The target is an HPF/RaiA family ribosome-associated protein from Geothrix.

Target sequence: MRIEVRSSGFTTSEALRAHLERRLGSAIARRADGILRLVVRMRDENGPRGGLDKRCRIEFELRGGPRQVVEAVAGDFYAAVDAASRRLGRAVDRALDRPLG

Starting nanobody, numbered sequentially along the chain: QVQLQESGGGLVQAGGSLRLSCVASGRTGSDHLTVWFRQAPGKERKFVAAILASSTMYAESVKGRFTISRDNAKNTVHLQMNSLKPEDTAVYYCHSISIRQKGSYWGKGTQVTVSS

Predicted complex (target, then binder):
Amino acid sequence: MRIEVRSSGFTTSEALRAHLERRLGSAIARRADGILRLVVRMRDENGPRGGLDKRCRIEFELRGGPRQVVEAVAGDFYAAVDAASRRLGRAVDRALDRPLG
Amino acid sequence: QVQLQESGGGLVQAGGSLRLSCVASGRTGSDHLTVWFRQAPGKERKFVAAILASSTMYAESVKGRFTISRDNAKNTVHLQMNSLKPEDTAVYYCHSISIRQKGSYWGKGTQVTVSS
Repeated sequence: MRIEVRSSGFTTSEALRAHLERRLGSAIARRADGILRLVVRMRDENGPRGGLDKRCRIEFELRGGPRQVVEAVAGDFYAAVDAASRRLGRAVDRALDRPLG
Repeated sequence: QVQLQESGGGLVQAGGSLRLSCVASGRTGSDHLTVWFRQAPGKERKFVAAILASSTMYAESVKGRFTISRDNAKNTVHLQMNSLKPEDTAVYYCHSISIRQKGSYWGKGTQVTVSS
């Protein structure tokens, strides 16, 4: 599995990176052997306003599948990471958990 | 380069125990996701257990019988397998995922055979 993590508009703290690693790892653990690529992009979209302006976007590629995207926006990066990671887990489970009939 | 090596497999009677080890070489760090998968002959690979920092996850079929743990001083993850059943017979693989080092690695597997 190839992994990339990028941030824009802020410097990622060690605490936020560790949180991302925990949430992402928990989301993919059961299906890790079916994931070829993960690209995580965190962006502080805060201009002069604030509010729901921290974005976590996860692009992923599954074995035999197209690239897909999940994302979340929240008031802080911990919440954005949590929501995006939860969405990733559901998307990966749905895509790889296909019964043979 | 990171290399993984599994050990501790073997032949055991039903109801017995085995302790698998997954040793990572050539790296340091405590926040790796380590996953045990198993594959029986002619079957798909299945999730068994995972550990990330102090958090653990188990497949329902092994809950209460298997315990995953980490020894950070030795860069080793263990899978203690108790109350073994013939359906636990498989090759067991460890898989390590490091978001910090942006990669993942597989061991070559260790055979576990449980006789009735």

Every structure and binding outcome described here is computed rather than measured.

Grafting Tyr58Phe + Gly103Thr + Ser104Pro onto the starting design leaves its predicted grip about the same. In CDR2, Phe58 keeps the backbone hydrogen bond to the target's Arg30. In CDR3, Pro104 gives up serine's hydrogen bond to the backbone of target Met1, but Thr103 forms one, which may compensate. The starting design remains the best design so far.

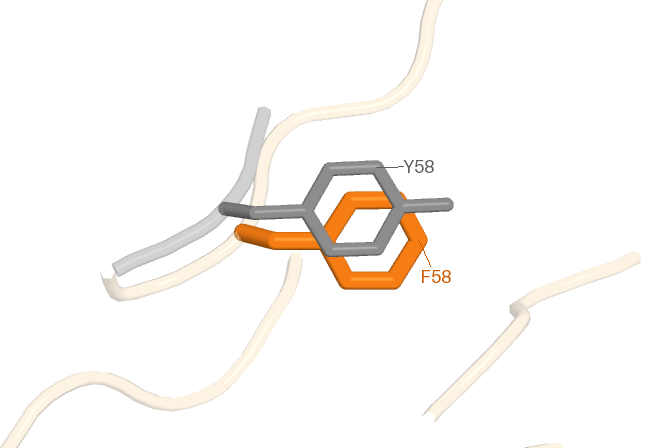
Tyr58Phe, with no target residue near enough to draw; close-ups show old side chains in gray, new ones in orange and target residues in blue. These views use one predicted model apiece and draw its polar contacts as dashes; the text goes by what most predictions agree on, which may be fewer bonds.

The binder with Leu33Thr + Ile97Pro is expected to bind far less avidly and is dropped. Leu33 in CDR1 rests against the target's helical Gly25 and Ala29, while Ile97 in CDR3 only grazes the target. The variant cannot be placed reliably. Either a smaller, more polar residue on that helix or a proline constraining CDR3 could be responsible.

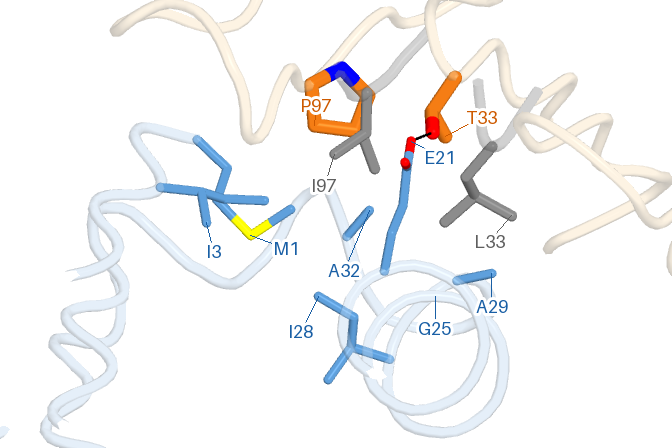
Leu33Thr + Ile97Pro, with target Met1, Ile3, Gly25, Ala29 and Ala32.

Scoring Ile99Arg suggests much poorer binding, so isoleucine stays. From CDR3, Ile99 packs between the target's strand residue Ile3 and its helical Glu21 and Leu24. With arginine, no dependable binding position emerges. Despite the nearby glutamate, this largely nonpolar spot probably cannot accommodate a long, charged side chain.

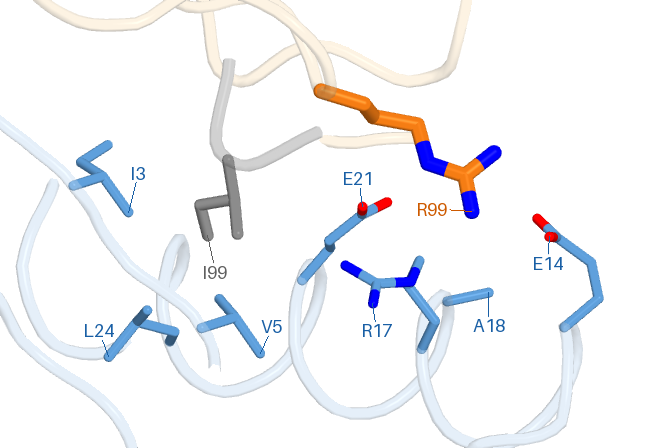
Ile99Arg laid onto the earlier design's pose, with target Ile3, Glu21 and Leu24.

Grafting Met57Tyr + Ile99Val + Lys102Arg onto the best design so far greatly loosens its predicted grip, and none is kept. In CDR2, Tyr57 loses methionine's packing on target Ala29 and only brushes Ser26. The shorter Val99 keeps target Glu21 but loses Ile3 and Leu24. Arg102 in CDR3 trades packing on target Ile3 for a hydrogen bond between their backbones, which apparently cannot offset the lost nonpolar contact.

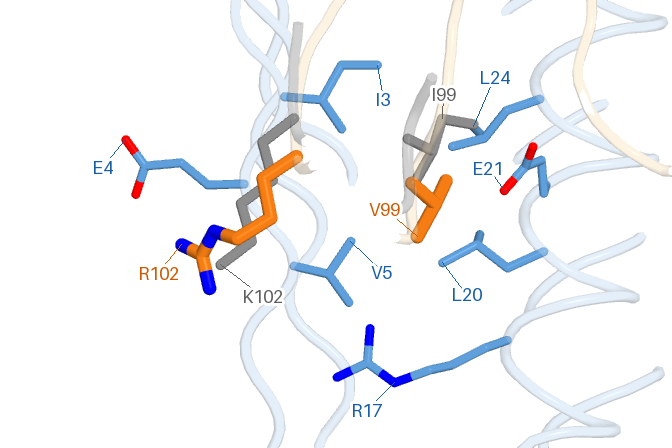
Ile99Val and Lys102Arg, with target Ile3, Glu21 and Leu24.

The binder with Asp31Gln + Ser98Gly + Ile99Gly should bind far less avidly, by prediction, and is set aside. It has no reliable placement on the target. Asp31 in CDR1 and Ser98 in CDR3 make little contact to begin with, so removing the Ile99 side chain is the likeliest cause, although adjacent glycines may also slacken the loop.

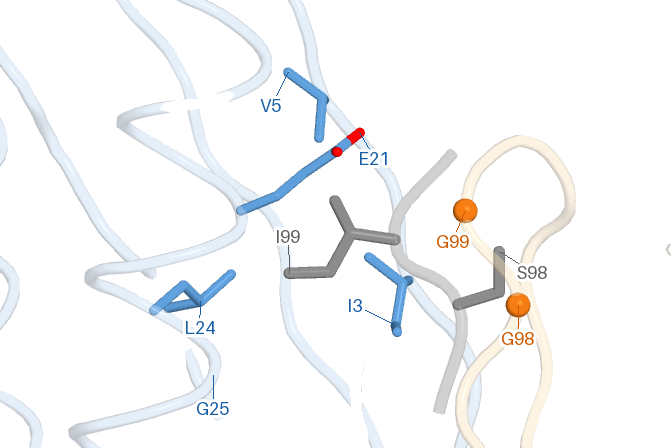
Ile99Gly and Ser98Gly laid onto the earlier design's pose, with target Ile3, Glu21 and Leu24.

Scoring Asp31Glu + Ile99Asn also suggests much poorer binding, and both are discarded. Again the position on the target is uncertain. Glu31 preserves the charge of a residue with no steady contact, whereas Asn99 replaces hydrocarbon with an amide. Burying that amide against target Ile3 and Leu24 would plausibly cost hydrogen bonds to water and return little.

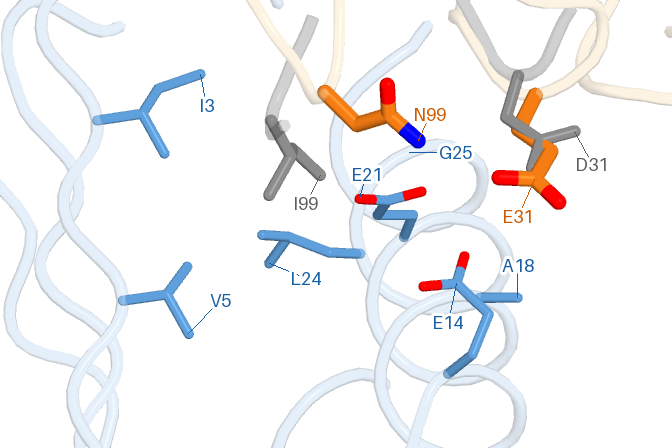
Ile99Asn and Asp31Glu laid onto the earlier design's pose, with target Ile3, Glu21 and Leu24.

Grafting Ser104Met onto the best design so far loosens its modelled grip, so serine stays. Met104 packs on target Met1 and hydrogen-bonds to it backbone to backbone. However, three other contacts disappear: binder Ile99 with target Leu24, Lys102 with target Ile3, and framework Trp106 with target Asp33. The bulkier side chain seems to shift CDR3, gaining locally at its neighbors' expense.

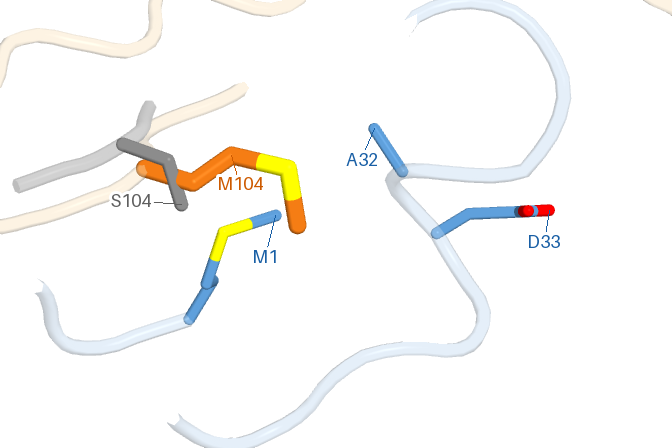
Ser104Met, with target Met1, Ala32 and Asp33.

The binder with Ile99Met + Gly103Val is predicted to bind about as avidly as the best design so far, which stands. Met99 reproduces isoleucine's packing on target Ile3, Glu21 and Leu24, while Val103 only skims Ile3. Position 99 thus appears to accept another sizable hydrophobic side chain, even an unbranched one.

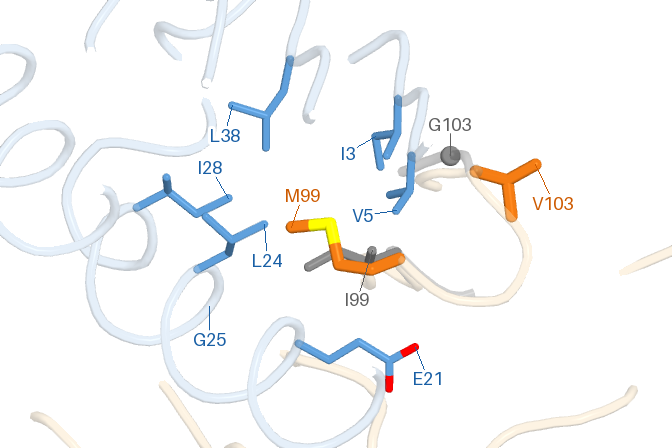
Ile99Met + Gly103Val, with target Ile3, Glu21 and Leu24.

Scoring Asp31Gly + Ser98Ala suggests essentially unchanged binding, and neither is adopted. Gly31 comes lightly against target Glu21, and Ala98 has the same faint contact with target Ile3 as serine. Neither original side chain seems to contribute much.

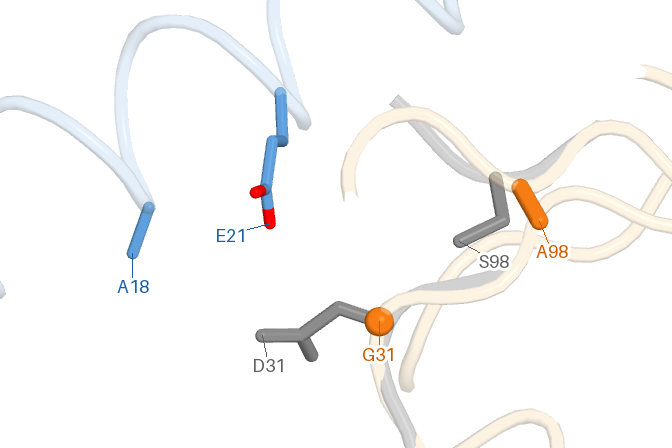
Asp31Gly + Ser98Ala, with target Ala18 and Glu21.

Grafting Met57Ser + Ser98Gly onto the best design so far weakens its predicted hold, and the pair is dropped. The short Ser57 hardly reaches target Ala29, and Gly98 makes no steady contact. Binder Leu33 and Ile97 gain packing on target Ile28 and Met1, respectively, but Ile99 loses target Leu24 and Lys102 loses target Ile3. Less cover on the helix or a looser CDR3 could explain the decline.

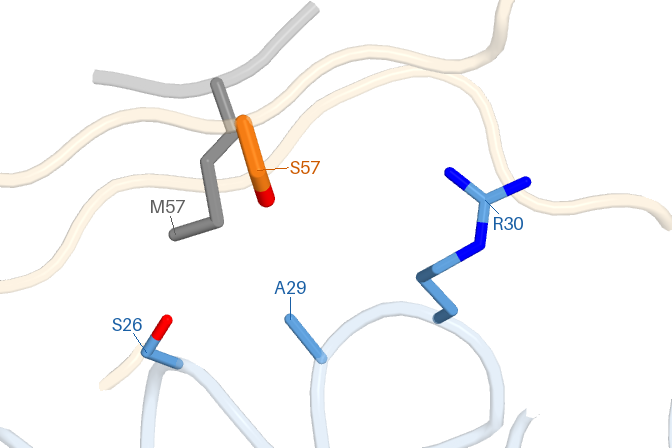
Met57Ser, with target Ser26, Ala29 and Arg30.

The binder with Val35Tyr + Arg100His + Lys102Val is expected to bind far less avidly and is not pursued. No trustworthy complex emerges. Arg100 in CDR3 forms salt bridges with the target's helical Glu14 and Glu21, which a shorter, mostly neutral histidine is unlikely to replace. Crowding by Tyr35 in CDR1 near target Ala29, or the change at 102 beside target Ile3, could also contribute.

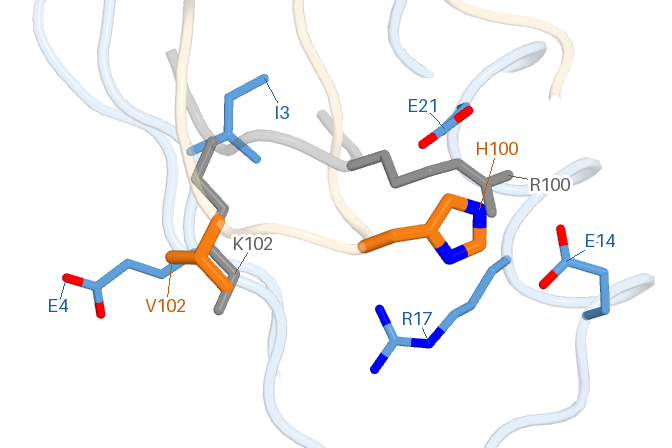
Arg100His and Lys102Val, with target Ile3, Glu14 and Glu21.

Scoring Asp31Tyr suggests binding much as before, so it is not carried forward. Tyr31 reaches the target's helical Ala18, binder Ile97 gains packing on target Met1, and Lys102 swaps packing on target Ile3 for a backbone hydrogen bond. Added contact at the edge of an interface need not improve the prediction.

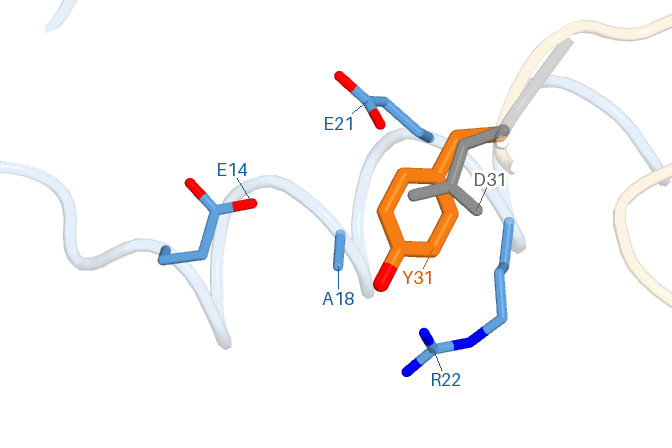
Asp31Tyr, with target Ala18, Glu21 and Arg22.

Grafting Lys102Gly onto the best design so far improves its predicted grip, and this variant takes its place. Lysine's packing on target Ile3 gives way to a hydrogen bond between the two backbones. That bond also appears in the Arg102 and Tyr31 variants without an overall gain, so it is probably not the whole explanation. Glycine may let the loop settle against the target strand with less strain.

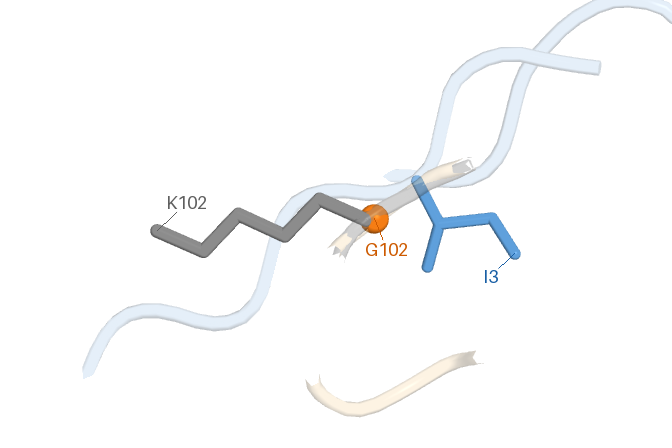
Lys102Gly, with target Ile3.

The binder with Tyr58Lys is predicted to bind about as avidly as the Gly102 design, which remains the best design so far. Lys58 has no steady target contact, losing the backbone hydrogen bond to target Arg30. Both that bond and the aromatic ring appear dispensable.

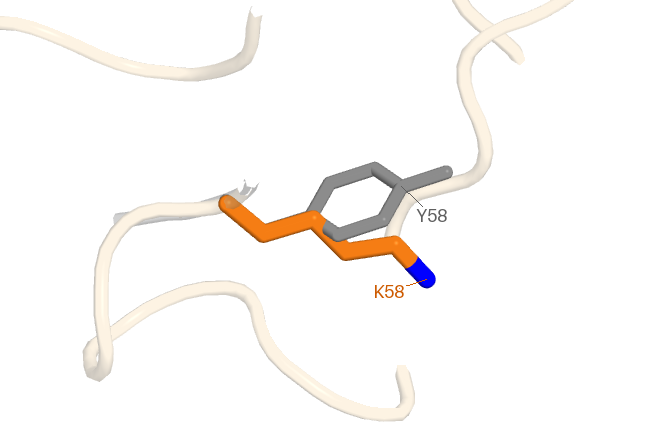
Tyr58Lys, with no target residue near enough to draw.

Scoring Leu52Tyr + Gly103Arg suggests little change in binding, and neither is kept. Leu52 in CDR2 lies on target Arg22 and Gly25; tyrosine keeps Arg22, loses Gly25, and both packs on and hydrogen-bonds to Glu21. Binder Ser104 gains a backbone bond to target Met1, but Arg103 brings positive charge close to target Arg2. Gains and repulsion may cancel.

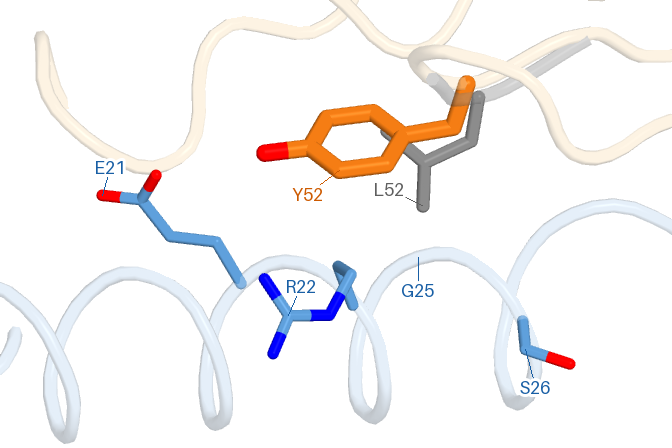
Leu52Tyr, with target Glu21, Arg22 and Gly25.

Grafting His95Arg + Ile99Val onto the best design so far loosens its predicted grip, so both are left behind. In CDR3, Arg95 replaces histidine's packing on target Ala32 with a hydrogen bond to that residue's backbone. This time Val99 retains target Ile3, Glu21 and Leu24. Valine may fill the space less well, or arginine may fit poorly, but the contacts do not settle which.

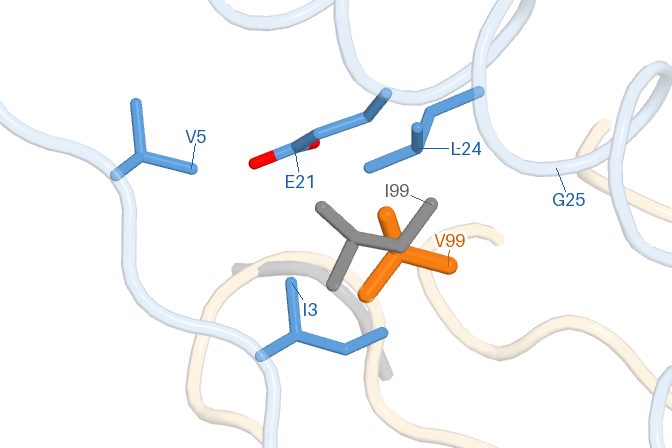
Ile99Val, with target Ile3, Glu21 and Leu24.

The binder with Asp31Asn + Gly103Ala is expected to bind more avidly and becomes the best design so far. In the Gly102 design, Asp31 sits near the like-charged target Glu21, and neutral asparagine removes that pairing. Ala103 only grazes target Met1, as glycine does, while binder Ser104 gains a backbone bond to Met1. Charge relief and a steadier CDR3 are both plausible, though earlier variants that neutralize position 31, made before Gly102, show no gain.

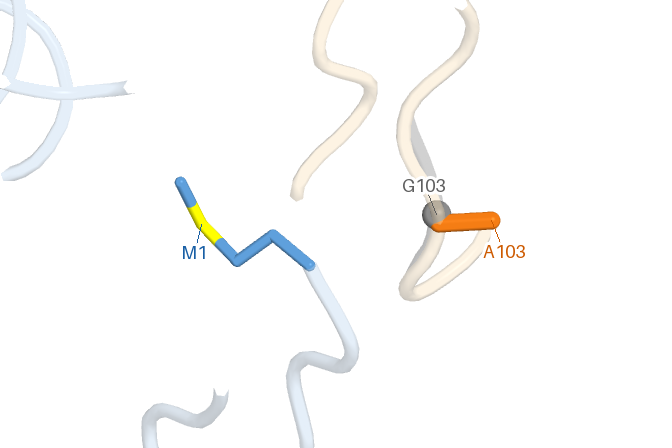
Gly103Ala, with target Met1.

Scoring Met57Gln suggests roughly unchanged binding, so methionine stays. Its packing on target Ser26 and Ala29 is exchanged for glutamine's hydrogen bonds to the Ser26 backbone and Arg30, and binder Leu33 gains target Ile28. Polar and nonpolar contacts seem to trade about evenly here.

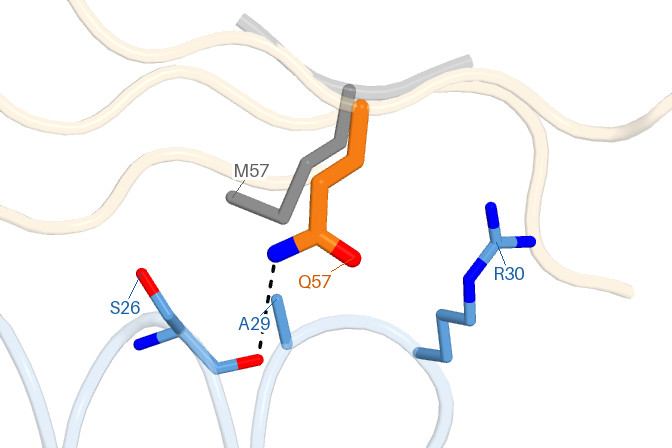
Met57Gln, with target Ser26, Ala29 and Arg30.

Grafting Leu52Val + Met57Gln + Ile97Val onto the best design so far improves its predicted grip, and all three are kept. Val52 packs on target Ser26 instead of Arg22 and Gly25, Gln57 hydrogen-bonds to the Ser26 backbone, and Val97 stays on target Met1. Binder Asn31 and Leu33 gain packing on target Glu21 and Ile28, respectively, and framework Arg45 forms a salt bridge with target Asp33. Since Met57Gln alone makes little difference, the smaller valines may allow closer seating, though neither is tested separately.

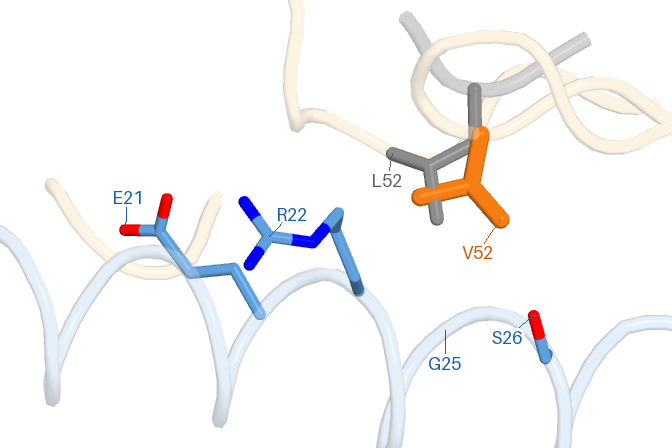
Leu52Val, with target Glu21, Arg22, Gly25 and Ser26.

The best design overall carries Asp31Asn + Leu52Val + Met57Gln + Ile97Val + Lys102Gly + Gly103Ala. It is predicted to bind far better than the starting nanobody, with a confidently modelled interface.

Final sequence: QVQLQESGGGLVQAGGSLRLSCVASGRTGSNHLTVWFRQAPGKERKFVAAIVASSTQYAESVKGRFTISRDNAKNTVHLQMNSLKPEDTAVYYCHSVSIRQGASYWGKGTQVTVSS

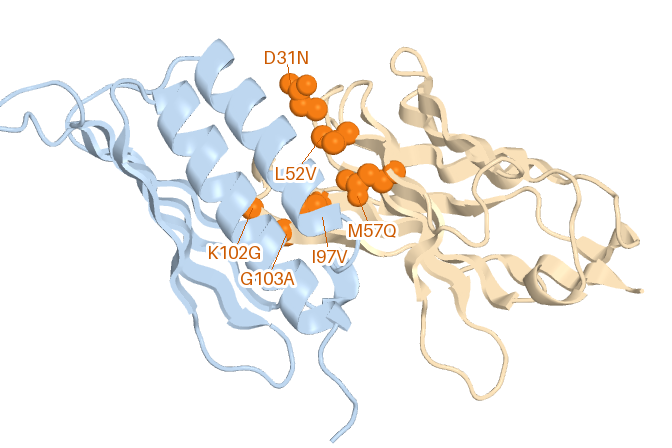
The whole final complex, with the target in pale blue, the binder in pale orange and side chains that differ from the start as orange spheres.

The predictions favor, most clearly, a sizable hydrophobic side chain at binder position 99, isoleucine or methionine, against target Ile3, Glu21 and Leu24. Beside it, they favor glycine at 102 and retaining serine at 104, whose backbones pair with target Ile3 and Met1. Arg100 supplies a salt bridge to target Glu14 and is worth keeping, although it also lies near target Arg17 and is never changed alone.

Along the target helix, the favored design lays Leu33 over Gly25, Ile28 and Ala29, places neutral Asn31 by Glu21, and meets Ser26 with compact Val52 and hydrogen-bonding Gln57. Binder Val97 and His95 cover target Met1 and Ala32. The framework also takes part, with Phe47 on target Ala29 and Arg30, and Phe37, Arg45 and Trp106 around target Asp33. Binder position 58 appears tolerant, as does 103.

The predictions argue against arginine at binder position 99 and methionine at 104. Less directly, because these substitutions come in combinations, they discourage small or polar residues at 99, glycine at 98, proline at 97, and replacing Leu33 or Arg100. Throughout, they favor preserving the nonpolar packing between the target's strand and helix over adding contacts that disturb it.